# Editing a nanobody against a putative Bacteroidota endonuclease

A surface that mixes charged, polar and greasy groups poses a chemical problem: a binder must cover the hydrophobic parts while compensating every polar group it takes from water. The site on this target, a putative endonuclease from Bacteroidota, was such a surface, with glutamates and aromatic residues along a strand flanked by helices and loops.

Target sequence: MYFTYILTNFSKTVLYIGVTNNLARRLAEHKEDAFNRKKSFCGRYKVFYLLYFEEFQWIQEAISREKELKNWRREKKERLISSQNPNWDFLDI

Starting nanobody: EVQLVESGGGLVQPGGSLTLSCAASGFTFRISNMAWYRQAPGKKRELVAYIFFKDRVKYMDSVKGRFTISRDNAKNSVYLQMNSLRAEDTAVYYCAKGRGYRDDYGESSVNYWGQGTLVTVSS

The predicted pose of the binder on its target:
């Protein structure tokens, strides 16, 4: 299984889109990067709270979806998140 | 390996009730959107009911008030309670795992399908 996912910071002002084959491990890596103040975007802006994800059998599908989502304006990404997670709860996996 | 196994189909009289079950495995069930679709002979497979991982639901108009979709995250299961059954409800019913955002809820919106369970409503 492959995952396309959307992360945010605590105040929900930043959105980050990624792809992984192990969502739980990748979220732990993002969180560790934030605590160690890594150079990455997610580390610098403390972006490790999960809002949304999609599952795919094939990696090419997940990558194609990631590219599609990255091309969307923020308002369209917000509508997608709200359609599945209307309260924008931080998802625990 | 993703598996969706439906059960509970059968023959029932008009006005009767039936409960369908779907046992799921191979993915993180509690954060997945799940659905029931049906296909009557000679017709396209169509959405019946959709349940989001936060328990919001959507029904096709013809089943509202008669059918109830539910889930049990502890048992990795999705259910469809069908009441006041009619002859037009006769179909093969499919459990489905959804992809995410849907404009039309067509078959392209589904990641994985179960094998289907037959429901026949007849005198």

Nothing was measured: structures were predicted, and each change was judged by how its modelled interface scored. Every design was built on the best so far, the incumbent, and compared with it. Numbering is sequential along each chain and follows no antibody scheme.

## Design 1: Asn33Val/Gly100Arg

Asn33Val in CDR1 with Gly100Arg in CDR3 was predicted to bind worse than the starting nanobody. A polar amide became hydrophobic, and a flexible glycine became a bulky cation. Neither nanobody could be placed reliably on the target, so contacts offered no explanation.

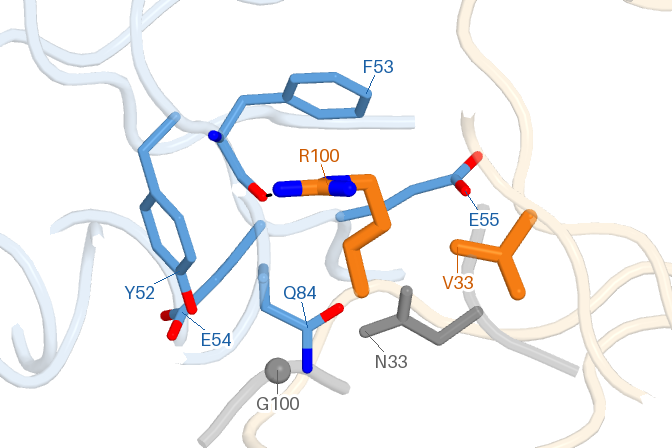
Asn33Val/Gly100Arg, with old side chains gray, new ones orange, and target Tyr52, Phe53, Glu54, Glu55 and Gln84 blue. The close-ups each come from a single predicted structure, whose polar contacts are dashed; the description keeps to bonds found in a majority of the models.

## Design 2: Arg56Asn

The CDR2 replacement Arg56Asn was predicted to be neutral. Removing this positive charge left the binding mode as uncertain as before, and the starting sequence remained the incumbent.

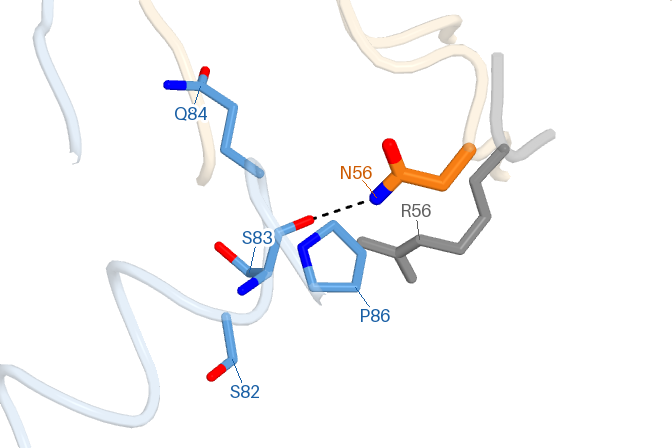
Arg56Asn beside target Ser82, Ser83, Gln84 and Pro86.

## Design 3: Asn33Phe/Asn111Asp

Computed binding went down with Asn33Phe/Asn111Asp, which put an aromatic ring in CDR1 and a carboxylate in CDR3. With no trustworthy geometry, the decline could not be traced to either, and both were dropped.

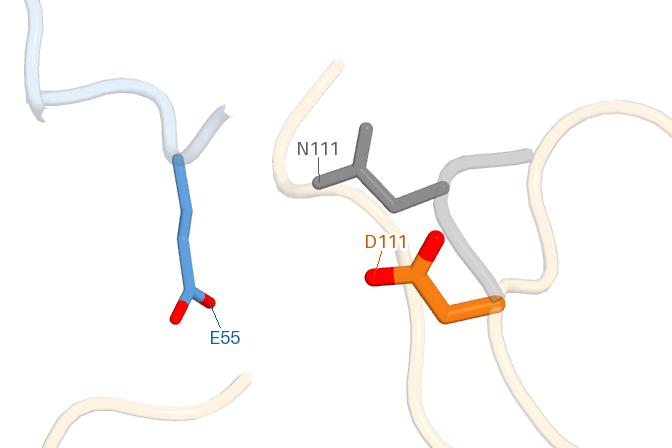
Asn111Asp with target Glu55.

## Design 4: Asn33Thr/Tyr101Leu

Asn33Thr/Tyr101Leu left computed binding essentially unchanged. A small hydroxyl side chain in CDR1 and an aliphatic one in place of a CDR3 phenol still gave no well-defined complex. Neither was kept.

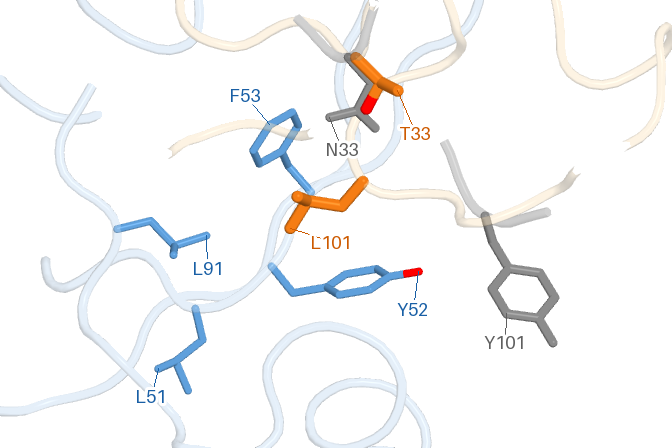
Asn33Thr/Tyr101Leu near target Leu51, Tyr52, Phe53 and Leu91, with the old binder laid onto the new pose.

## Design 5: Asn33Phe/Arg99Gly

The pair Asn33Phe/Arg99Gly was inferior by the score and was set aside. It enlarged a CDR1 side chain and removed a cationic one from CDR3. Both designs containing Phe33 had now lost ground, but each carried a second replacement and neither had interpretable contacts.

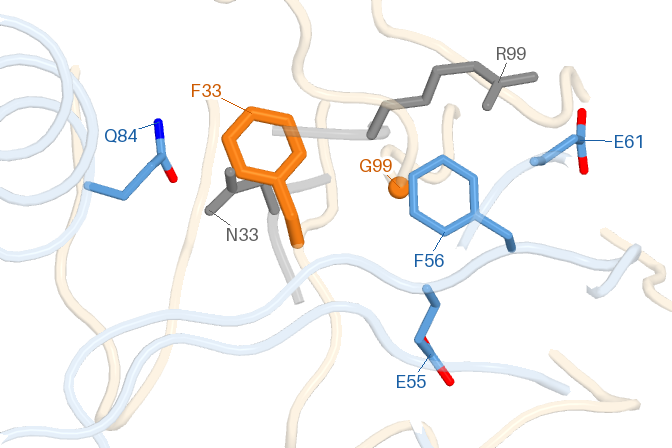
Asn33Phe/Arg99Gly with target Glu55, Phe56, Glu61 and Gln84.

## Design 6: Tyr101Ser/Arg102Leu

With Tyr101Ser/Arg102Leu in CDR3, the modelled interface improved, and this design became the incumbent. The nanobody now took a definite position, with Ser101 against target Glu54 on the strand and Leu102 against target Ser83 and Gln84 on a helix. Shedding two large side chains may have let the loop approach, although their contributions could not be separated.

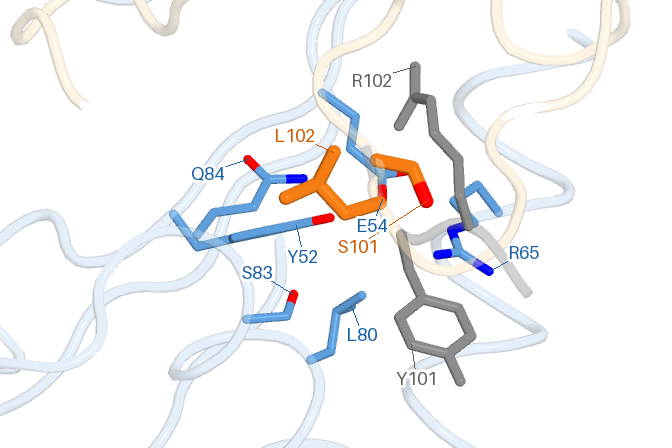
Tyr101Ser/Arg102Leu among target Tyr52, Glu54, Arg65, Leu80, Ser83 and Gln84.

## Design 7: Phe53Tyr/Asp103Tyr

Phe53Tyr/Asp103Tyr was predicted to be strongly deleterious. In the incumbent, the binder's Phe53 in CDR2 lay against the target's Phe53, Leu91 and Ile93, while Asp103 in CDR3 formed a salt bridge with target Arg65. The variant had no reliable placement. Either a hydroxyl in that hydrophobic patch or loss of the ion pair could have been responsible.

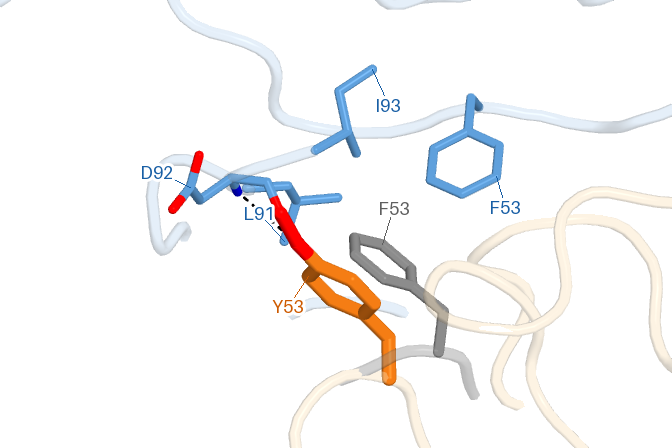
Binder Phe53Tyr with target Phe53, Leu91, Asp92 and Ile93.

## Design 8: Ser101Thr/Asn111Met

The modelled interface deteriorated with Ser101Thr/Asn111Met in CDR3. Thr101 exchanged serine's contact with target Glu54 for hydrogen bonds to Tyr52 and packing against Tyr52 and Gln84. Asn111 had hydrogen-bonded to target Glu55 and Gln57, whereas methionine only rested against Met1, Glu55 and Phe56.

Elsewhere, binder Lys54 gained a salt bridge to target Asp89, and binder Arg99 lost contact with target Phe56. The lost hydrogen bonds may have outweighed the gains.

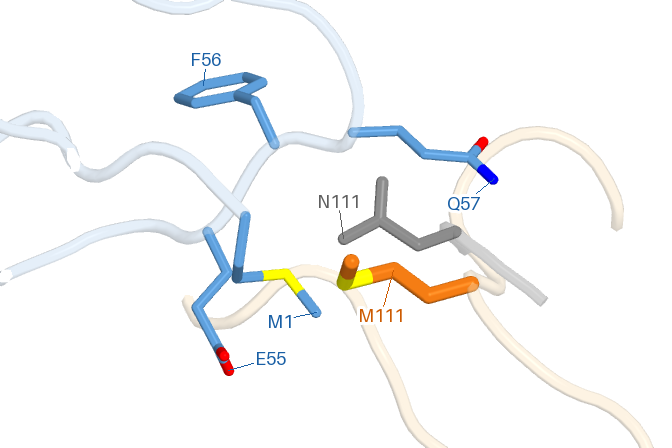
Asn111Met beside target Met1, Glu55, Phe56 and Gln57.

## Design 9: Phe52Asp/Arg56Thr/Leu102Glu

Computed binding fell sharply with Phe52Asp/Arg56Thr in CDR2 and Leu102Glu in CDR3. All three original residues had touched target Gln84, and Arg56 had also hydrogen-bonded to the backbone of target Ser83. The complex became ill-defined, plausibly because adding two carboxylates and removing a cation suited this glutamate-rich site poorly.

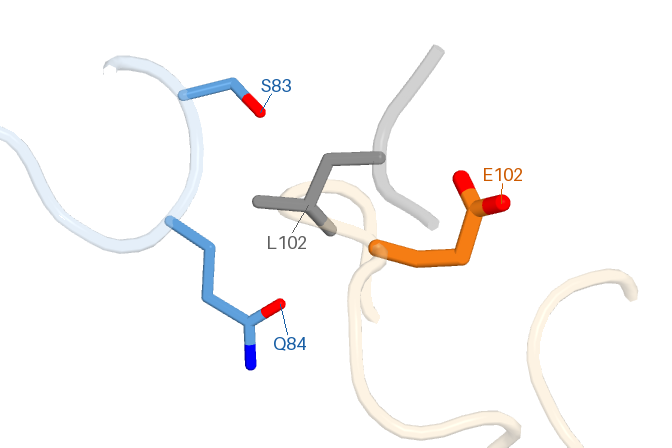
Leu102Glu with target Ser83 and Gln84.

## Design 10: Asn33Val/Leu102Ala

Asn33Val/Leu102Ala was predicted to bind far worse. Asn33 in CDR1 had only grazed target Phe53, while Leu102 had leaned on target Ser83 and Gln84. No dependable arrangement survived, so the cost of shortening leucine could not be distinguished from that of introducing valine.

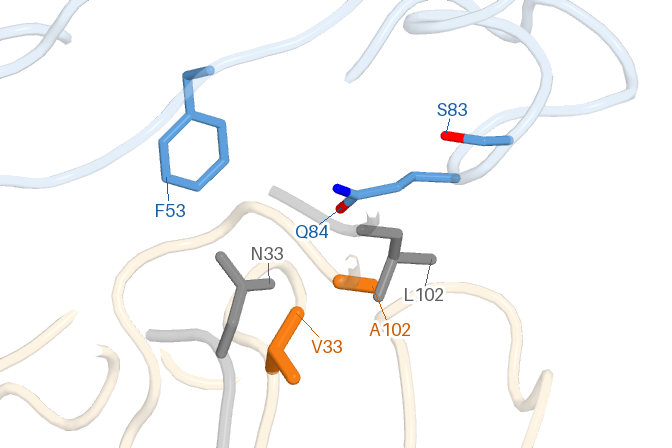
Asn33Val/Leu102Ala near target Phe53, Ser83 and Gln84.

## Design 11: Arg99Lys/Ser101Arg/Ser109Asn

The CDR3 triple Arg99Lys/Ser101Arg/Ser109Asn was superior by the score and became the incumbent. Lys99 retained arginine's backbone hydrogen bond to target Glu55, contact with Phe56 and salt bridge to Glu61, and added packing against Glu55. Arg101 lay against target Glu54, as serine had, but near the like charge of target Arg65. Position 109 made no persistent contact before or after.

Nearby, binder Leu102 gained contact with target Tyr52, while Gly100 and Asn111 lost backbone hydrogen bonds to target Gln84 and Gln57, respectively. These mixed changes singled out no cause.

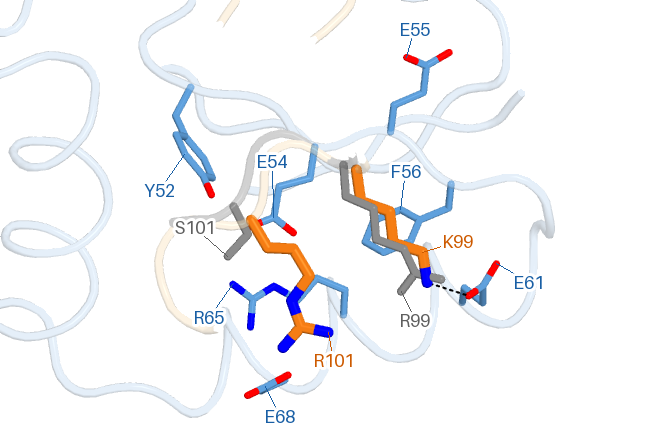
Arg99Lys/Ser101Arg among target Glu54, Glu55, Phe56, Glu61 and Arg65.

## Design 12: Asp55Gly/Val57Thr/Arg101Ser

Asp55Gly/Val57Thr/Arg101Ser sent computed binding steeply down, and the nanobody's placement became uncertain. The binder's Asp55 and Val57 in CDR2 had made no lasting target contacts. That cast suspicion on removing Arg101 from beside target Glu54, although a glycine could also have loosened CDR2.

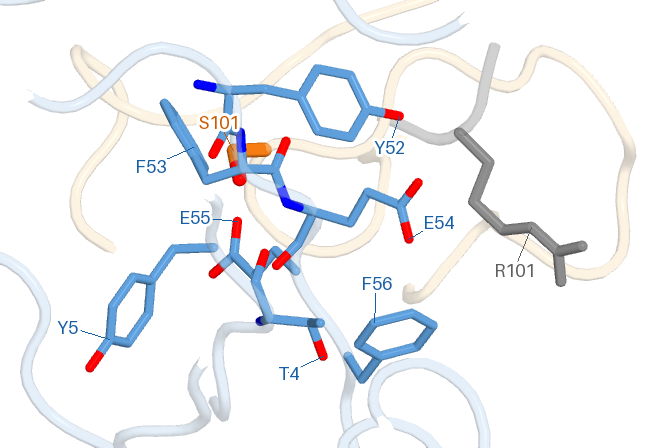
Arg101Ser near target Tyr52 through Phe56, with the variant laid onto the earlier design's pose.

## Design 13: Phe52Gln/Gly100Lys/Asn111Met

By the score, Phe52Gln/Gly100Lys/Asn111Met was markedly inferior. Phe52 had covered target Gln84, the Gly100 backbone had hydrogen-bonded to target Tyr52, and Asn111 had bonded to the backbone of target Glu55 and Gln57. The variant lacked a credible binding mode. Lysine may have crowded the loop, but any of the three could have contributed.

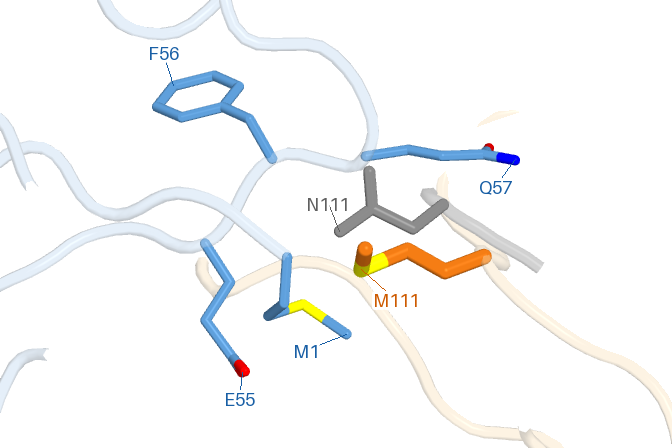
Asn111Met with target Met1, Glu55, Phe56 and Gln57.

## Design 14: Arg101Ser

On its own, Arg101Ser was predicted to bind much worse. Serine made a backbone hydrogen bond to target Tyr52 but gave up the packing on Glu54. CDR2 also lost contacts: binder Phe53 with target Ile93, and binder Arg56 with target Ser83 and Gln84.

Arginine's reach and charge may therefore have helped seat the whole nanobody. Serine had served in the previous incumbent, so this need possibly depended on the residues at 99 and 109.

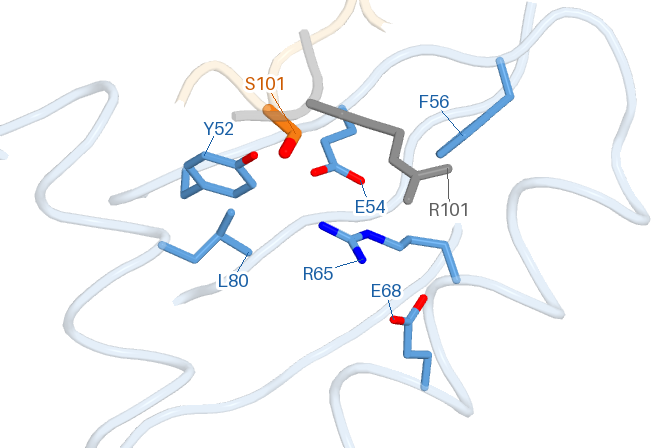
Arg101Ser among target Tyr52, Glu54, Arg65 and Glu68.

## Design 15: Phe52Ser

The modelled interface deteriorated severely with Phe52Ser in CDR2. The ring had rested on target Gln84, and without it the complex was no longer well defined. An aromatic face can cover a glutamine side chain as serine cannot, a reading consistent with the earlier designs containing aspartate or glutamine here.

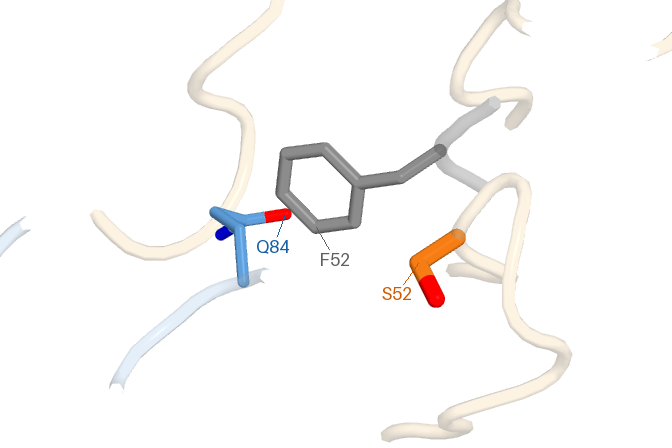
Phe52Ser beside target Gln84.

## Design 16: Leu102Gly

Leu102Gly in CDR3 was predicted to be strongly beneficial and was carried forward. Leucine had touched target Tyr52, Leu80, Ser83 and Gln84, whereas glycine made a backbone hydrogen bond to Tyr52. Binder Gly100 and Asn111 recovered their backbone hydrogen bonds to target Gln84 and Gln57, although some contacts disappeared, including a hydrogen bond from binder Tyr112 to target Gln57.

Glycine's small size and conformational freedom probably let the backbone settle against the target. Alanine, tried only alongside Asn33Val in an earlier background, lacks that freedom.

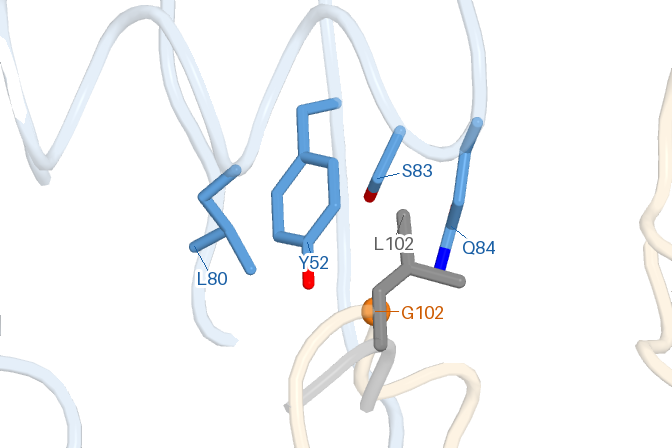
Leu102Gly with target Tyr52, Leu80, Ser83 and Gln84.

## Design 17: Arg56Lys

Computed binding held roughly steady with Arg56Lys in CDR2, and the incumbent kept its arginine. Lysine preserved the charge and the contact with target Gln84 but no longer reached Pro86, suggesting that the proline contact mattered little.

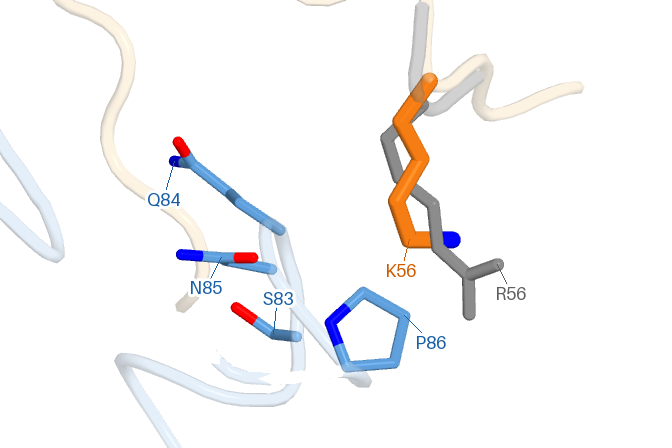
Arg56Lys near target Ser83, Gln84, Asn85 and Pro86.

## Design 18: Arg101Trp/Asp103Leu

The CDR3 pair Arg101Trp/Asp103Leu was predicted to be highly deleterious. Arg101 had lain against target Glu54, while Asp103 had paired with target Arg65 and touched Leu80, despite nearby Glu54 and Glu68. The variant could not be positioned with confidence. Two hydrophobic side chains probably matched this cluster of charges poorly.

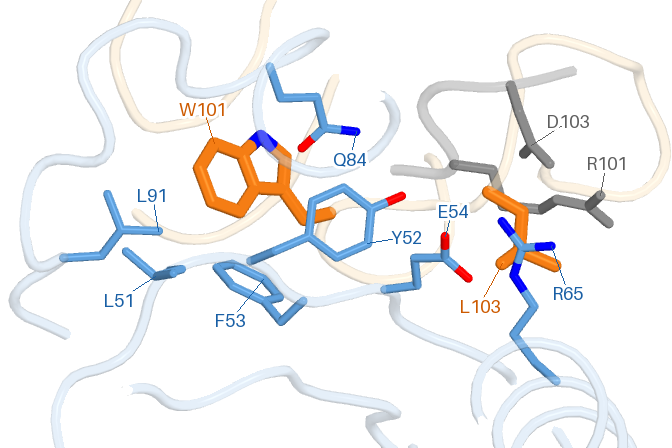
Arg101Trp/Asp103Leu near target Tyr52, Glu54, Arg65 and Gln84, with the variant laid onto the earlier design's pose.

## Design 19: Asn111Thr

Asn111Thr in CDR3 was predicted to bind worse and was not kept. Threonine still touched target Met1 but lost the hydrogen bond to the Glu55 backbone, along with the packing and backbone hydrogen bond at Gln57. Its shorter, branched side chain apparently could not reproduce the amide's geometry.

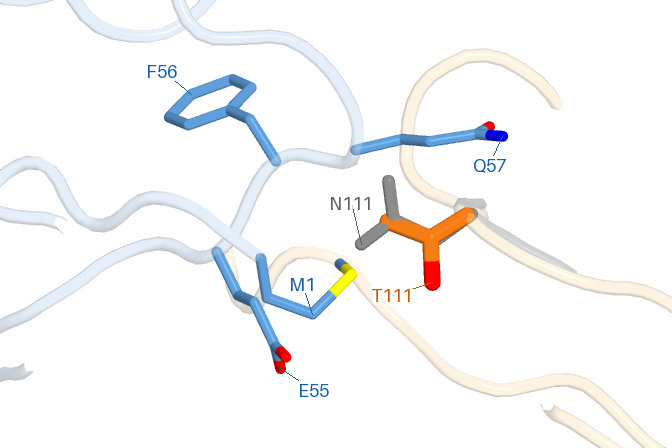
Asn111Thr beside target Met1, Glu55, Phe56 and Gln57.

## The resulting nanobody: Arg99Lys/Tyr101Arg/Arg102Gly/Ser109Asn

Design 16 was the best overall, with a confidently modelled interface and far better predicted binding than the start. All of its replacements lay in CDR3.

Final sequence: EVQLVESGGGLVQPGGSLTLSCAASGFTFRISNMAWYRQAPGKKRELVAYIFFKDRVKYMDSVKGRFTISRDNAKNSVYLQMNSLRAEDTAVYYCAKGKGRGDDYGESNVNYWGQGTLVTVSS

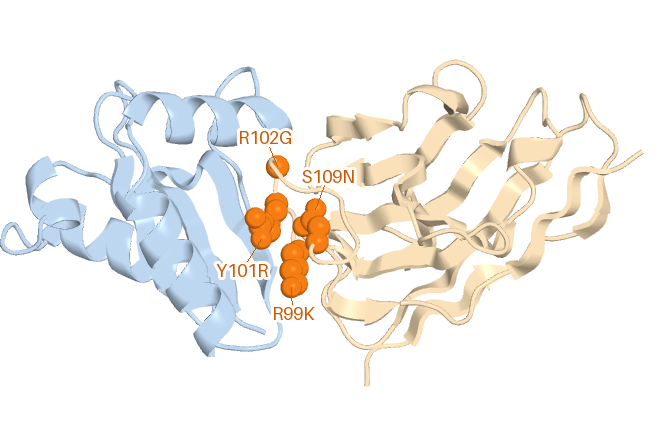
The whole final complex, with the target pale blue, the binder pale orange and side chains that differ from the start as orange spheres.

## What this target wants from a binder

The predictions favored a CDR3 that engaged the target's strand through its backbone: position 99 bonded to target Glu55, and glycines at 100 and 102 to target Tyr52. Charged side chains surrounded these bonds, with binder Lys97, Lys99 and Asp103 pairing with target Glu55, Glu61 and Arg65, respectively, though none of these pairs was tested alone. Single replacements supported a long cationic arginine at 101, glycine at 102 and a hydrogen-bonding asparagine at 111.

In CDR2, the predictions favored phenylalanine at 52, against target Gln84, and less certainly at 53, against target Phe53 and Ile93. Position 56 accepted arginine or lysine.

They disfavored serine at 52, threonine at 111, and serine at 101 once Lys99 and Asn109 were present. Combined replacements also argued against acids facing target Gln84 and bulky uncharged residues in place of Asp103. Extra packing did not guarantee better computed binding: at position 102, removing the side chain altogether brought the largest predicted gain.